Designing a minibinder against a FrmR family regulator from Litorimonas

A helical surface that mixes very small side chains with long, charged ones poses two problems at once. A binder has to cover the glycines and alanines closely while accommodating the arginines, lysines and glutamines around them, whose polar groups are costly to take out of water. Such was the site on this target, a DNA-binding FrmR family transcriptional regulator from Litorimonas.

Target sequence: MDKCHKSRSERRQGCRKRLARIEGQVRGLQKMIDEDRYCIDILVQTKAVISAIARVEGELLKDHIDHCLTEAIMSGDDNERDVKVAELVDLLSKR

Starting binder sequence: MSEYKNLTDEQVEELIEKAKEDAKEEGYEVVDDDKGYGDIEILAKGRKEDSDEVLQIYYIKDDEGKVTAIDVVKVDLKDLDSVEQIILWESE

Structure prediction before any mutation:
Amino acid sequence: MDKCHKSRSERRQGCRKRLARIEGQVRGLQKMIDEDRYCIDILVQTKAVISAIARVEGELLKDHIDHCLTEAIMSGDDNERDVKVAELVDLLSKR
Amino acid sequence: MSEYKNLTDEQVEELIEKAKEDAKEEGYEVVDDDKGYGDIEILAKGRKEDSDEVLQIYYIKDDEGKVTAIDVVKVDLKDLDSVEQIILWESE
Repeated sequence: MDKCHKSRSERRQGCRKRLARIEGQVRGLQKMIDEDRYCIDILVQTKAVISAIARVEGELLKDHIDHCLTEAIMSGDDNERDVKVAELVDLLSKR
Repeated sequence: MSEYKNLTDEQVEELIEKAKEDAKEEGYEVVDDDKGYGDIEILAKGRKEDSDEVLQIYYIKDDEGKVTAIDVVKVDLKDLDSVEQIILWESE
């Protein structure tokens, strides 16, 4: 019936593509330094990289939250569910 | 069926020109800066009159030279945590 690819890496594939772009930006930063480009221009691009990494972090955290919520709902054991929910709360409360 | 496609060179140019126009309307003095640095090409940079707010308009290519993202980044130089990134387009 359905050939279900198990979505094993599909949920992470977008993050990998974003990281590949970030790798290219970092290589660009190295070249800007080698060519002695204006410091402010380099600085602005470093901020772009930081913002792009933060976006990857958000996607990874969202994926983890979705997984933890699914496990908590499907557990059938209130104690195990409560433990998983507590772990998620601790994660979200950290800086 | 949702349709997304890679952009043509003309579509890329249209996005870049619109981004420059939008920046000018926001008060940025925009200067072209068509310089490549490996996988990055910075196409324009701007600074708001009477402020330390700056921007860059740039795109990123993959190993085959194909544009995979077109972005605007804005920073206030007096607050380096102020980064705003606007993704105009990115490939799947």

Every structure and outcome described here was computed, and none was checked by experiment.

The 92-residue binder laid its strands and loops across the target's helices, from Lys17, Arg18 and Arg21, past Gly24 and Gly28, to the stretch between Ile40 and Arg55. Each variant was made from the best design so far, the incumbent, and judged against it.

With isoleucine in place of Tyr58 and tryptophan in place of Glu90 in the binder, predicted affinity fell. The tyrosine had rested on target Gln45 and Ala48, whereas isoleucine reached only Gln45. Tryptophan lay against target Arg21 but could not reproduce the glutamate's salt bridges to Arg18 and Arg21. The whole binder also shifted, and neither swap could be blamed alone.

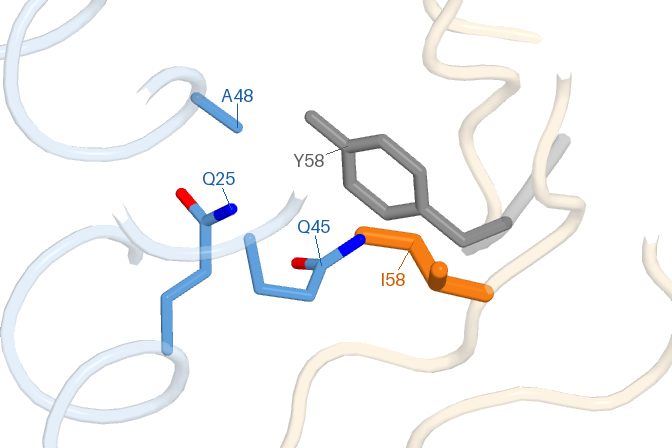
Isoleucine (orange) in place of Tyr58 (gray), with target Gln25, Gln45 and Ala48 in blue. Here and below, any dashes link polar atoms that lie close in one sampled model; the text follows the consensus of the predictions, so the two can differ.

Histidine in place of Tyr37, together with threonine in place of Glu90, was predicted to be deleterious. Tyr37 had covered target Gly28, Met32 and Arg37 and hydrogen-bonded to that arginine, while histidine merely grazed Lys31. Threonine hardly reached target Arg21. Both smaller side chains seemed to have given up useful contacts.

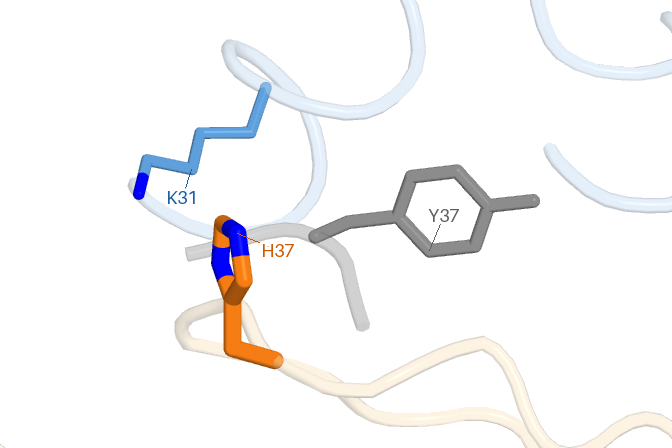
Histidine in place of Tyr37 near target Lys31, with the old binder laid onto the new pose.

Asparagine in place of Gln56 weakened the modelled interaction. The glutamine had leaned on target Val44 and hydrogen-bonded to Gln45 and the backbone of Asp41. The variant could not be placed reliably on the target. Since asparagine carries the same amide on a chain one carbon shorter, reach probably mattered here.

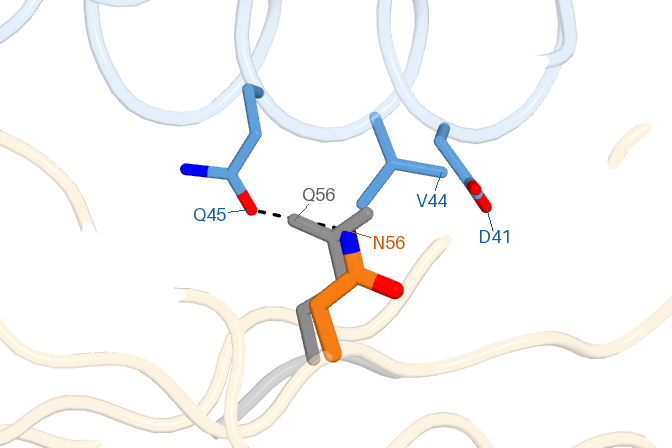
Asparagine in place of Gln56, with target Asp41, Val44 and Gln45.

Leucine in place of Glu90 was predicted to be severely damaging, and no dependable bound arrangement emerged. This single swap suggested that pairing a carboxylate with target Arg18 and Arg21 helped anchor the binder. The contacts did not explain why the earlier variants lacking that charge had suffered less.

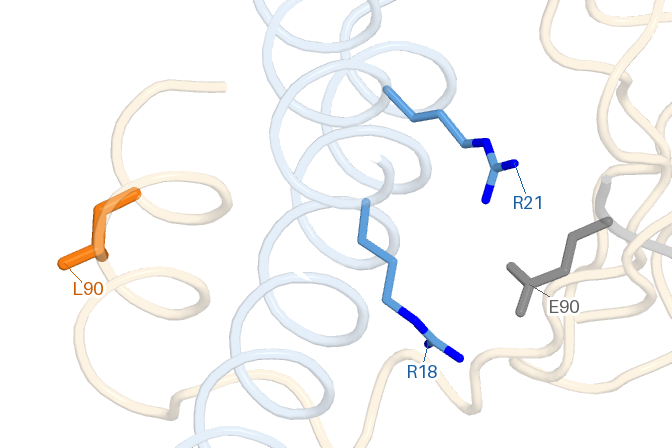
Leucine in place of Glu90, laid onto the earlier design's pose beside target Arg18 and Arg21.

Predicted affinity fell with arginine in place of binder Ile40 and tryptophan in place of Tyr58. The isoleucine had sat on target Gln25 and Gly28; arginine lay along Gly24 and Gln25 and hydrogen-bonded to the backbone of Arg21 and Gly24. Tryptophan kept target Ala48 but lost Gln45. Other contacts came and went, and the added hydrogen bonds apparently did not repay the losses.

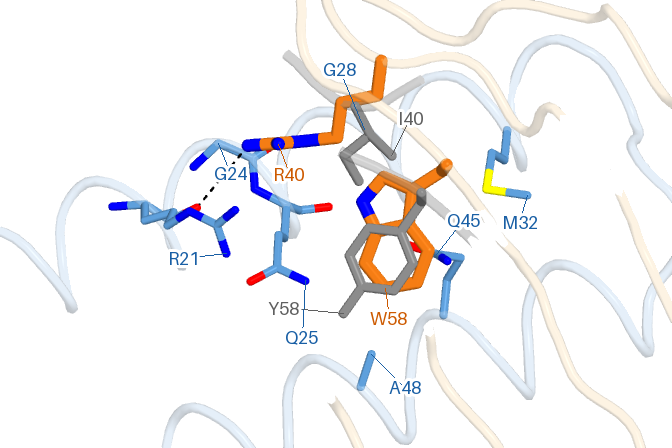
Arginine in place of Ile40 and tryptophan in place of Tyr58, with target Arg21, Gly24, Gln25, Gly28, Gln45 and Ala48.

Phenylalanine in place of Val73 was predicted to be harmful. Valine had fitted against target Val44 and Ala48. The ring instead met Lys47, Ala48 and Ser51, while binder Val83 and Gln85 lost their packing against that serine. The larger residue may have crowded its own neighbors.

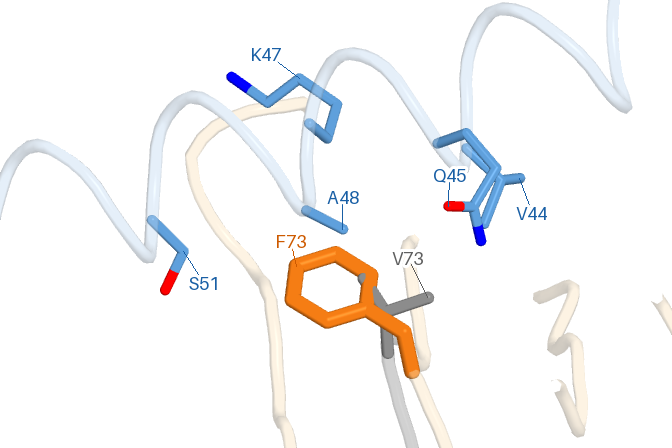
Phenylalanine in place of Val73, among target Val44, Lys47, Ala48 and Ser51.

The modelled interaction became much weaker with threonine in place of Tyr37 and serine in place of Tyr58. Between them, the rings had covered target Gly28, Met32, Arg37, Gln45 and Ala48. The new complex was too uncertain to read, but small hydroxyl-bearing residues presumably could not span that surface.

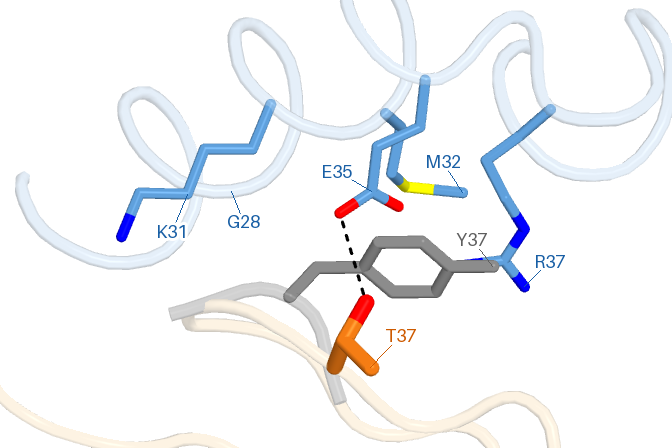
Threonine in place of Tyr37, with target Gly28, Lys31, Met32, Glu35 and Arg37.

Lysine in place of Gln56, combined with aspartate in place of Glu90, sent predicted affinity sharply down. No trustworthy pose was found. Lysine lacked the amide that had bonded to target Asp41 and Gln45, and aspartate kept its charge but had less reach toward Arg18 and Arg21. Either swap could have been responsible.

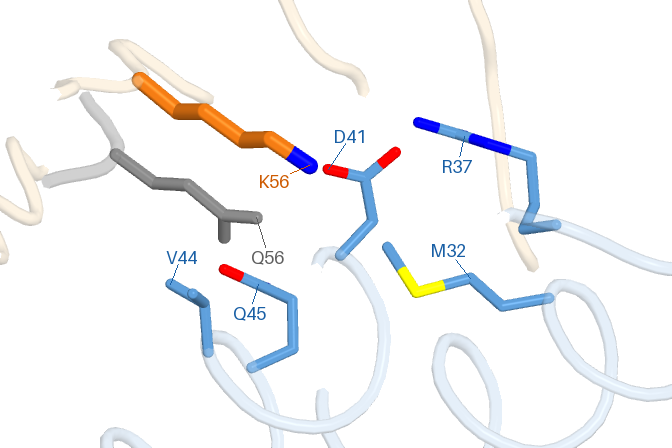
Lysine in place of Gln56, with target Met32, Arg37, Asp41, Val44 and Gln45.

A variant with phenylalanine in place of Leu77 and leucine in place of Glu90 was predicted to be highly deleterious. Leu77 had touched target Ile40, but the variant's position was unresolved. Because the Glu90 swap had been very costly alone, little could be learned about the phenylalanine.

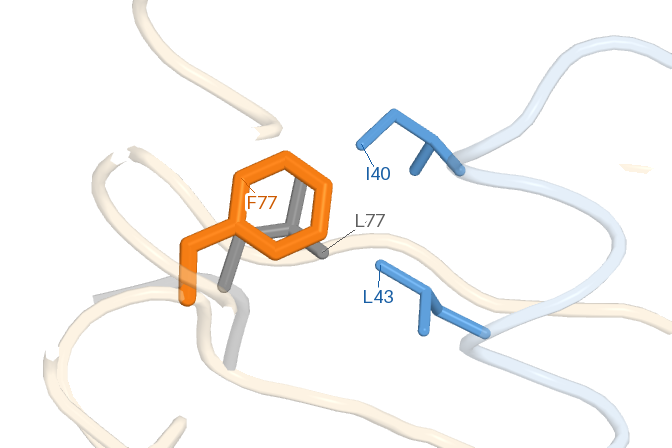
Phenylalanine in place of Leu77, beside target Ile40 and Leu43.

With proline in place of Asp39 and leucine in place of Lys45, predicted affinity rose, and this variant became the incumbent. Proline kept the aspartate's contact with target Gly24 and added Arg27. Leucine surrendered a salt bridge to target Asp41, only brushing that residue and Arg37. Elsewhere, binder Asp63 paired with target Arg27, binder Val75 reached target Val44, and binder Asp33 no longer sat near the like charge of Asp41. Proline may have steadied its loop, though the two swaps were not tried separately.

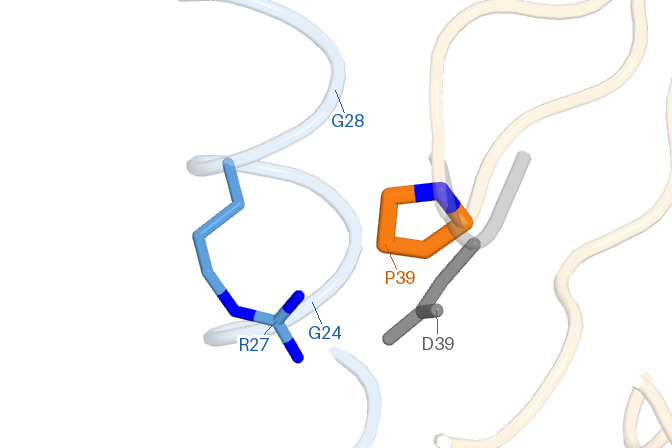
Proline in place of Asp39, with target Gly24, Arg27 and Gly28.

Asparagine in place of Asp33, along with histidine in place of Leu77, was predicted to be very harmful. In the incumbent, Asp33 had formed a salt bridge with target Arg37, and Leu77 had rested on target Ile40. The variant gave no reliable complex; the lost charge, the more polar partner for Ile40, or both may have mattered.

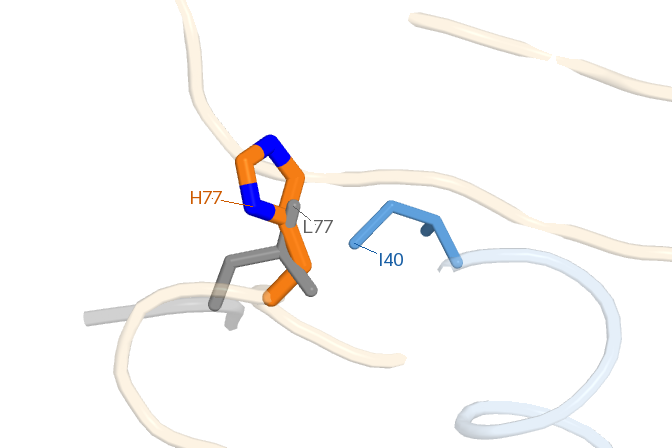
Histidine in place of Leu77, beside target Ile40.

Alanine in place of Pro39 with asparagine in place of Ala69 was predicted to be neutral, so the incumbent stayed. Position 39 kept target Gly24 but lost Arg27, and asparagine only skimmed target Arg21, where Ala69 had packed. Binder Tyr58 and Thr68 lost hydrogen bonds, while binder Ile40 gained target Gln45. Proline thus seemed dispensable, at least in this pairing.

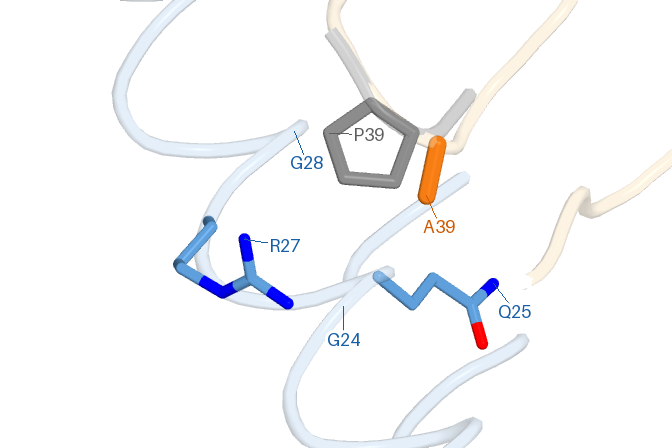
Alanine in place of Pro39, with target Gly24, Gln25, Arg27 and Gly28.

Serine in place of Gly38 and isoleucine in place of Gln56 greatly weakened the modelled interaction. The glycine had made only glancing contact with target Lys31, and the variant could not be positioned with confidence. Isoleucine's inability to make the glutamine's hydrogen bonds fitted the earlier results at position 56, although serine may have contributed.

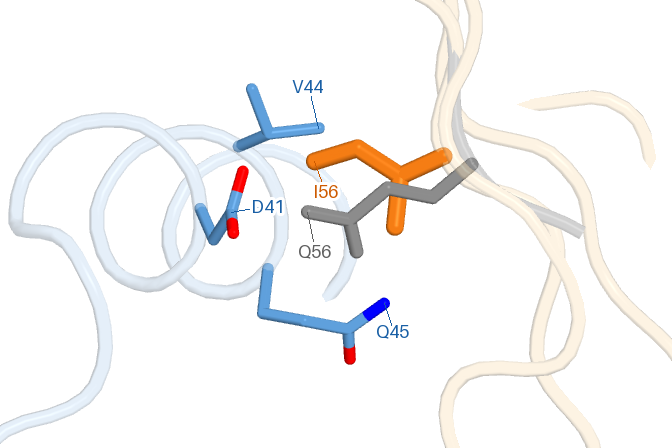
Isoleucine in place of Gln56, laid onto the earlier design's pose with target Asp41, Val44 and Gln45.

Predicted affinity fell steeply with leucine in place of Gly38 and proline in place of Ser91. Leucine added little, just grazing target Gly28 and Lys31. Proline found no stable contact where serine had hydrogen-bonded to target Arg21, and binder Thr68 lost a bond to the same arginine. Both swaps also restricted backbone freedom, which may have strained the loops.

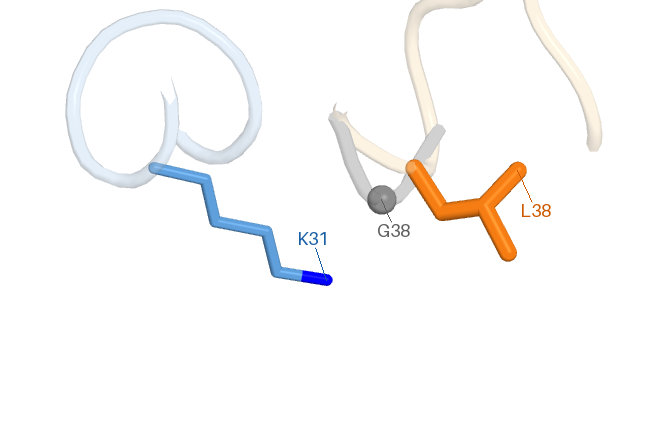
Leucine in place of Gly38, near target Lys31.

Phenylalanine in place of Ile60 was predicted to be strongly damaging. Both residues lay against target Arg21 and Gln25, so the direct contacts did not explain the result. The ring may have disturbed the wider fit, since binder Tyr37, Asp63 and Thr68 lost contacts with target Glu35, Arg27 and Arg21, respectively.

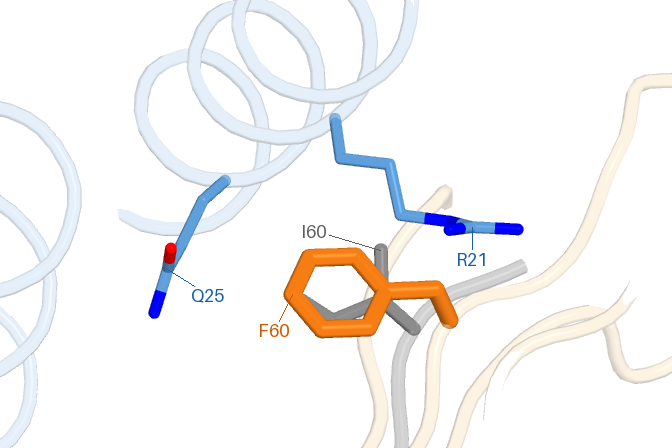
Phenylalanine in place of Ile60, with target Arg21 and Gln25.

With leucine in place of Glu92, the modelled interaction grew far weaker. This terminal residue had hydrogen-bonded to target Lys17 through its backbone, which leucine could also do in principle, yet the variant had no convincing pose. The contact alone offered no explanation, though negative charge near this basic patch may have been useful.

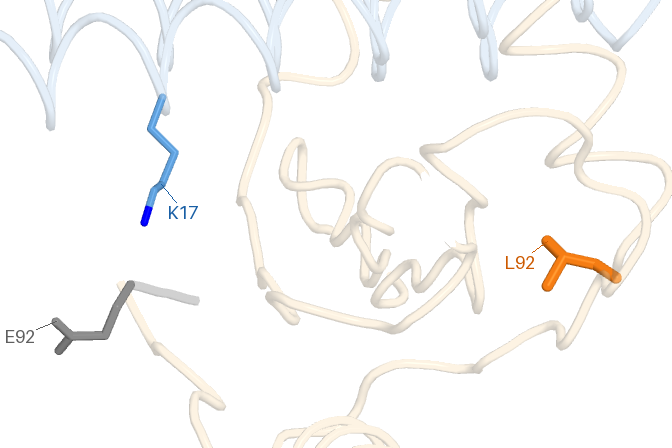
Leucine in place of Glu92, laid onto the earlier design's pose beside target Lys17.

Leucine in place of Gln85 was predicted to be beneficial and was carried forward. It gave up a hydrogen bond to target Ser51 but still lay against that residue, kept the backbone bond to Arg55, and added Ala52. A nonpolar side chain probably suited these small residues better than an amide that had to shed water to reach them.

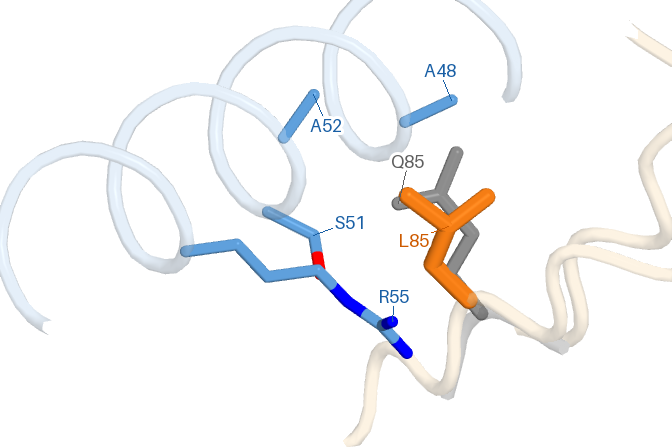
Leucine in place of Gln85, with target Ala48, Ser51, Ala52 and Arg55.

Leucine in place of binder Ile40 and threonine in place of Leu80 strengthened the modelled interaction, giving a new incumbent. Position 40 kept target Gly28 and exchanged Gln25 for Gln45. Threonine lost target Leu43 but preserved the backbone bond to Lys47. Binder Tyr58 and Ile60 gained packing against target Gln25 and Gly24, respectively, and target Arg21 acquired a salt bridge to binder Asp71 while losing its bond to the Thr68 backbone. The benefit may have come from this broader settling, with neither swap isolated.

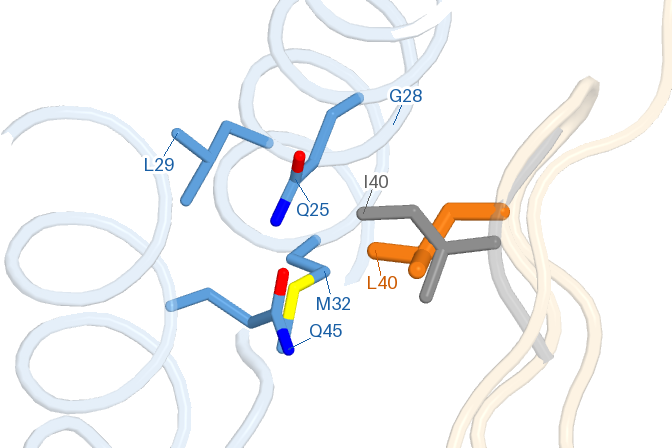
Leucine in place of binder Ile40, with target Gln25, Gly28, Leu29, Met32 and Gln45.

Aspartate in place of Ile60, together with glutamine in place of Ile87, made predicted affinity fall sharply. Ile60 had covered target Arg21, Gly24 and Gln25, whereas aspartate scarcely met Arg21 and Gln25. Position 87 left target Arg55 for a faint contact with Arg21. Placing a negative charge near an arginine apparently could not make up for the lost packing.

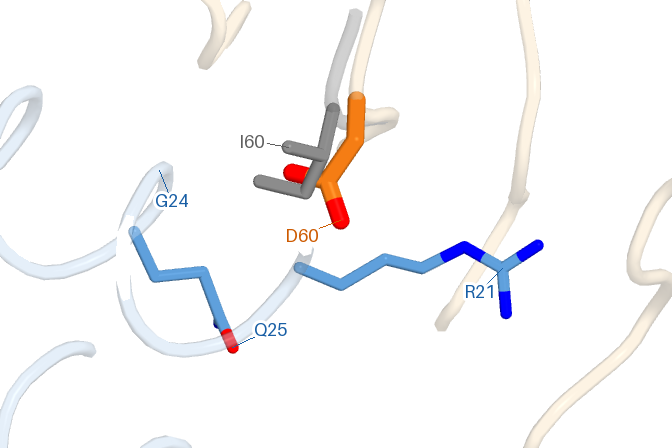
Aspartate in place of Ile60, with target Arg21, Gly24 and Gln25.

The best design overall differed from the start by Pro39, Leu40, Leu45, Thr80 and Leu85. Its interface was modelled with confidence, and its predicted affinity was far higher than that of the starting binder.

Final binder sequence: MSEYKNLTDEQVEELIEKAKEDAKEEGYEVVDDDKGYGPLEILALGRKEDSDEVLQIYYIKDDEGKVTAIDVVKVDLKDTDSVELIILWESE

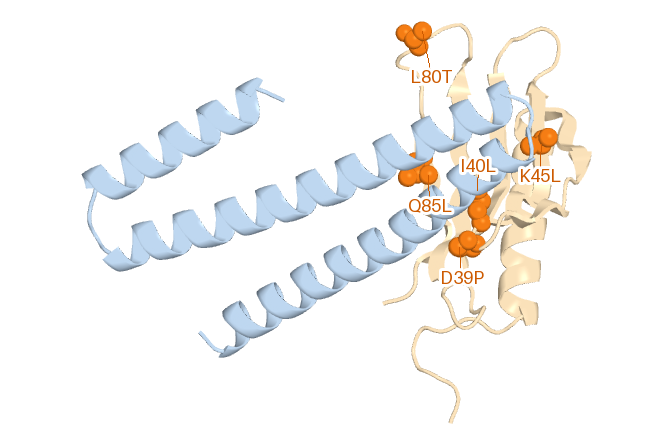
The final complex, with the target pale blue, the binder pale orange and the side chains that differ from the start as orange spheres.

Taken together, the predictions favored a binder that covered the target's small residues with closely fitted, moderately sized nonpolar side chains. Binder Leu40 lay over target Gly28, Ile60 over Gly24 and its neighbors, Val73 over Val44 and Ala48, and Leu85 over Ser51 and Ala52. Tyrosines at binder positions 37 and 58 supplied broad coverage along with hydrogen bonds, although they were only ever replaced alongside another swap.

Among the binder's polar residues, the predictions favored glutamine at 56, long enough to bond to target Asp41 and Gln45, and glutamates at 90 and 92 beside target Lys17, Arg18 and Arg21. Binder Asp33, Asp63 and Asp71 gave further partners to the target's arginines. The changes to avoid, by these models, were phenylalanine at 60 or 73, a shorter side chain at 56, and removal of the acids near the binder's C-terminus. With less certainty, they also argued against shrinking the two tyrosines or replacing binder Gly38.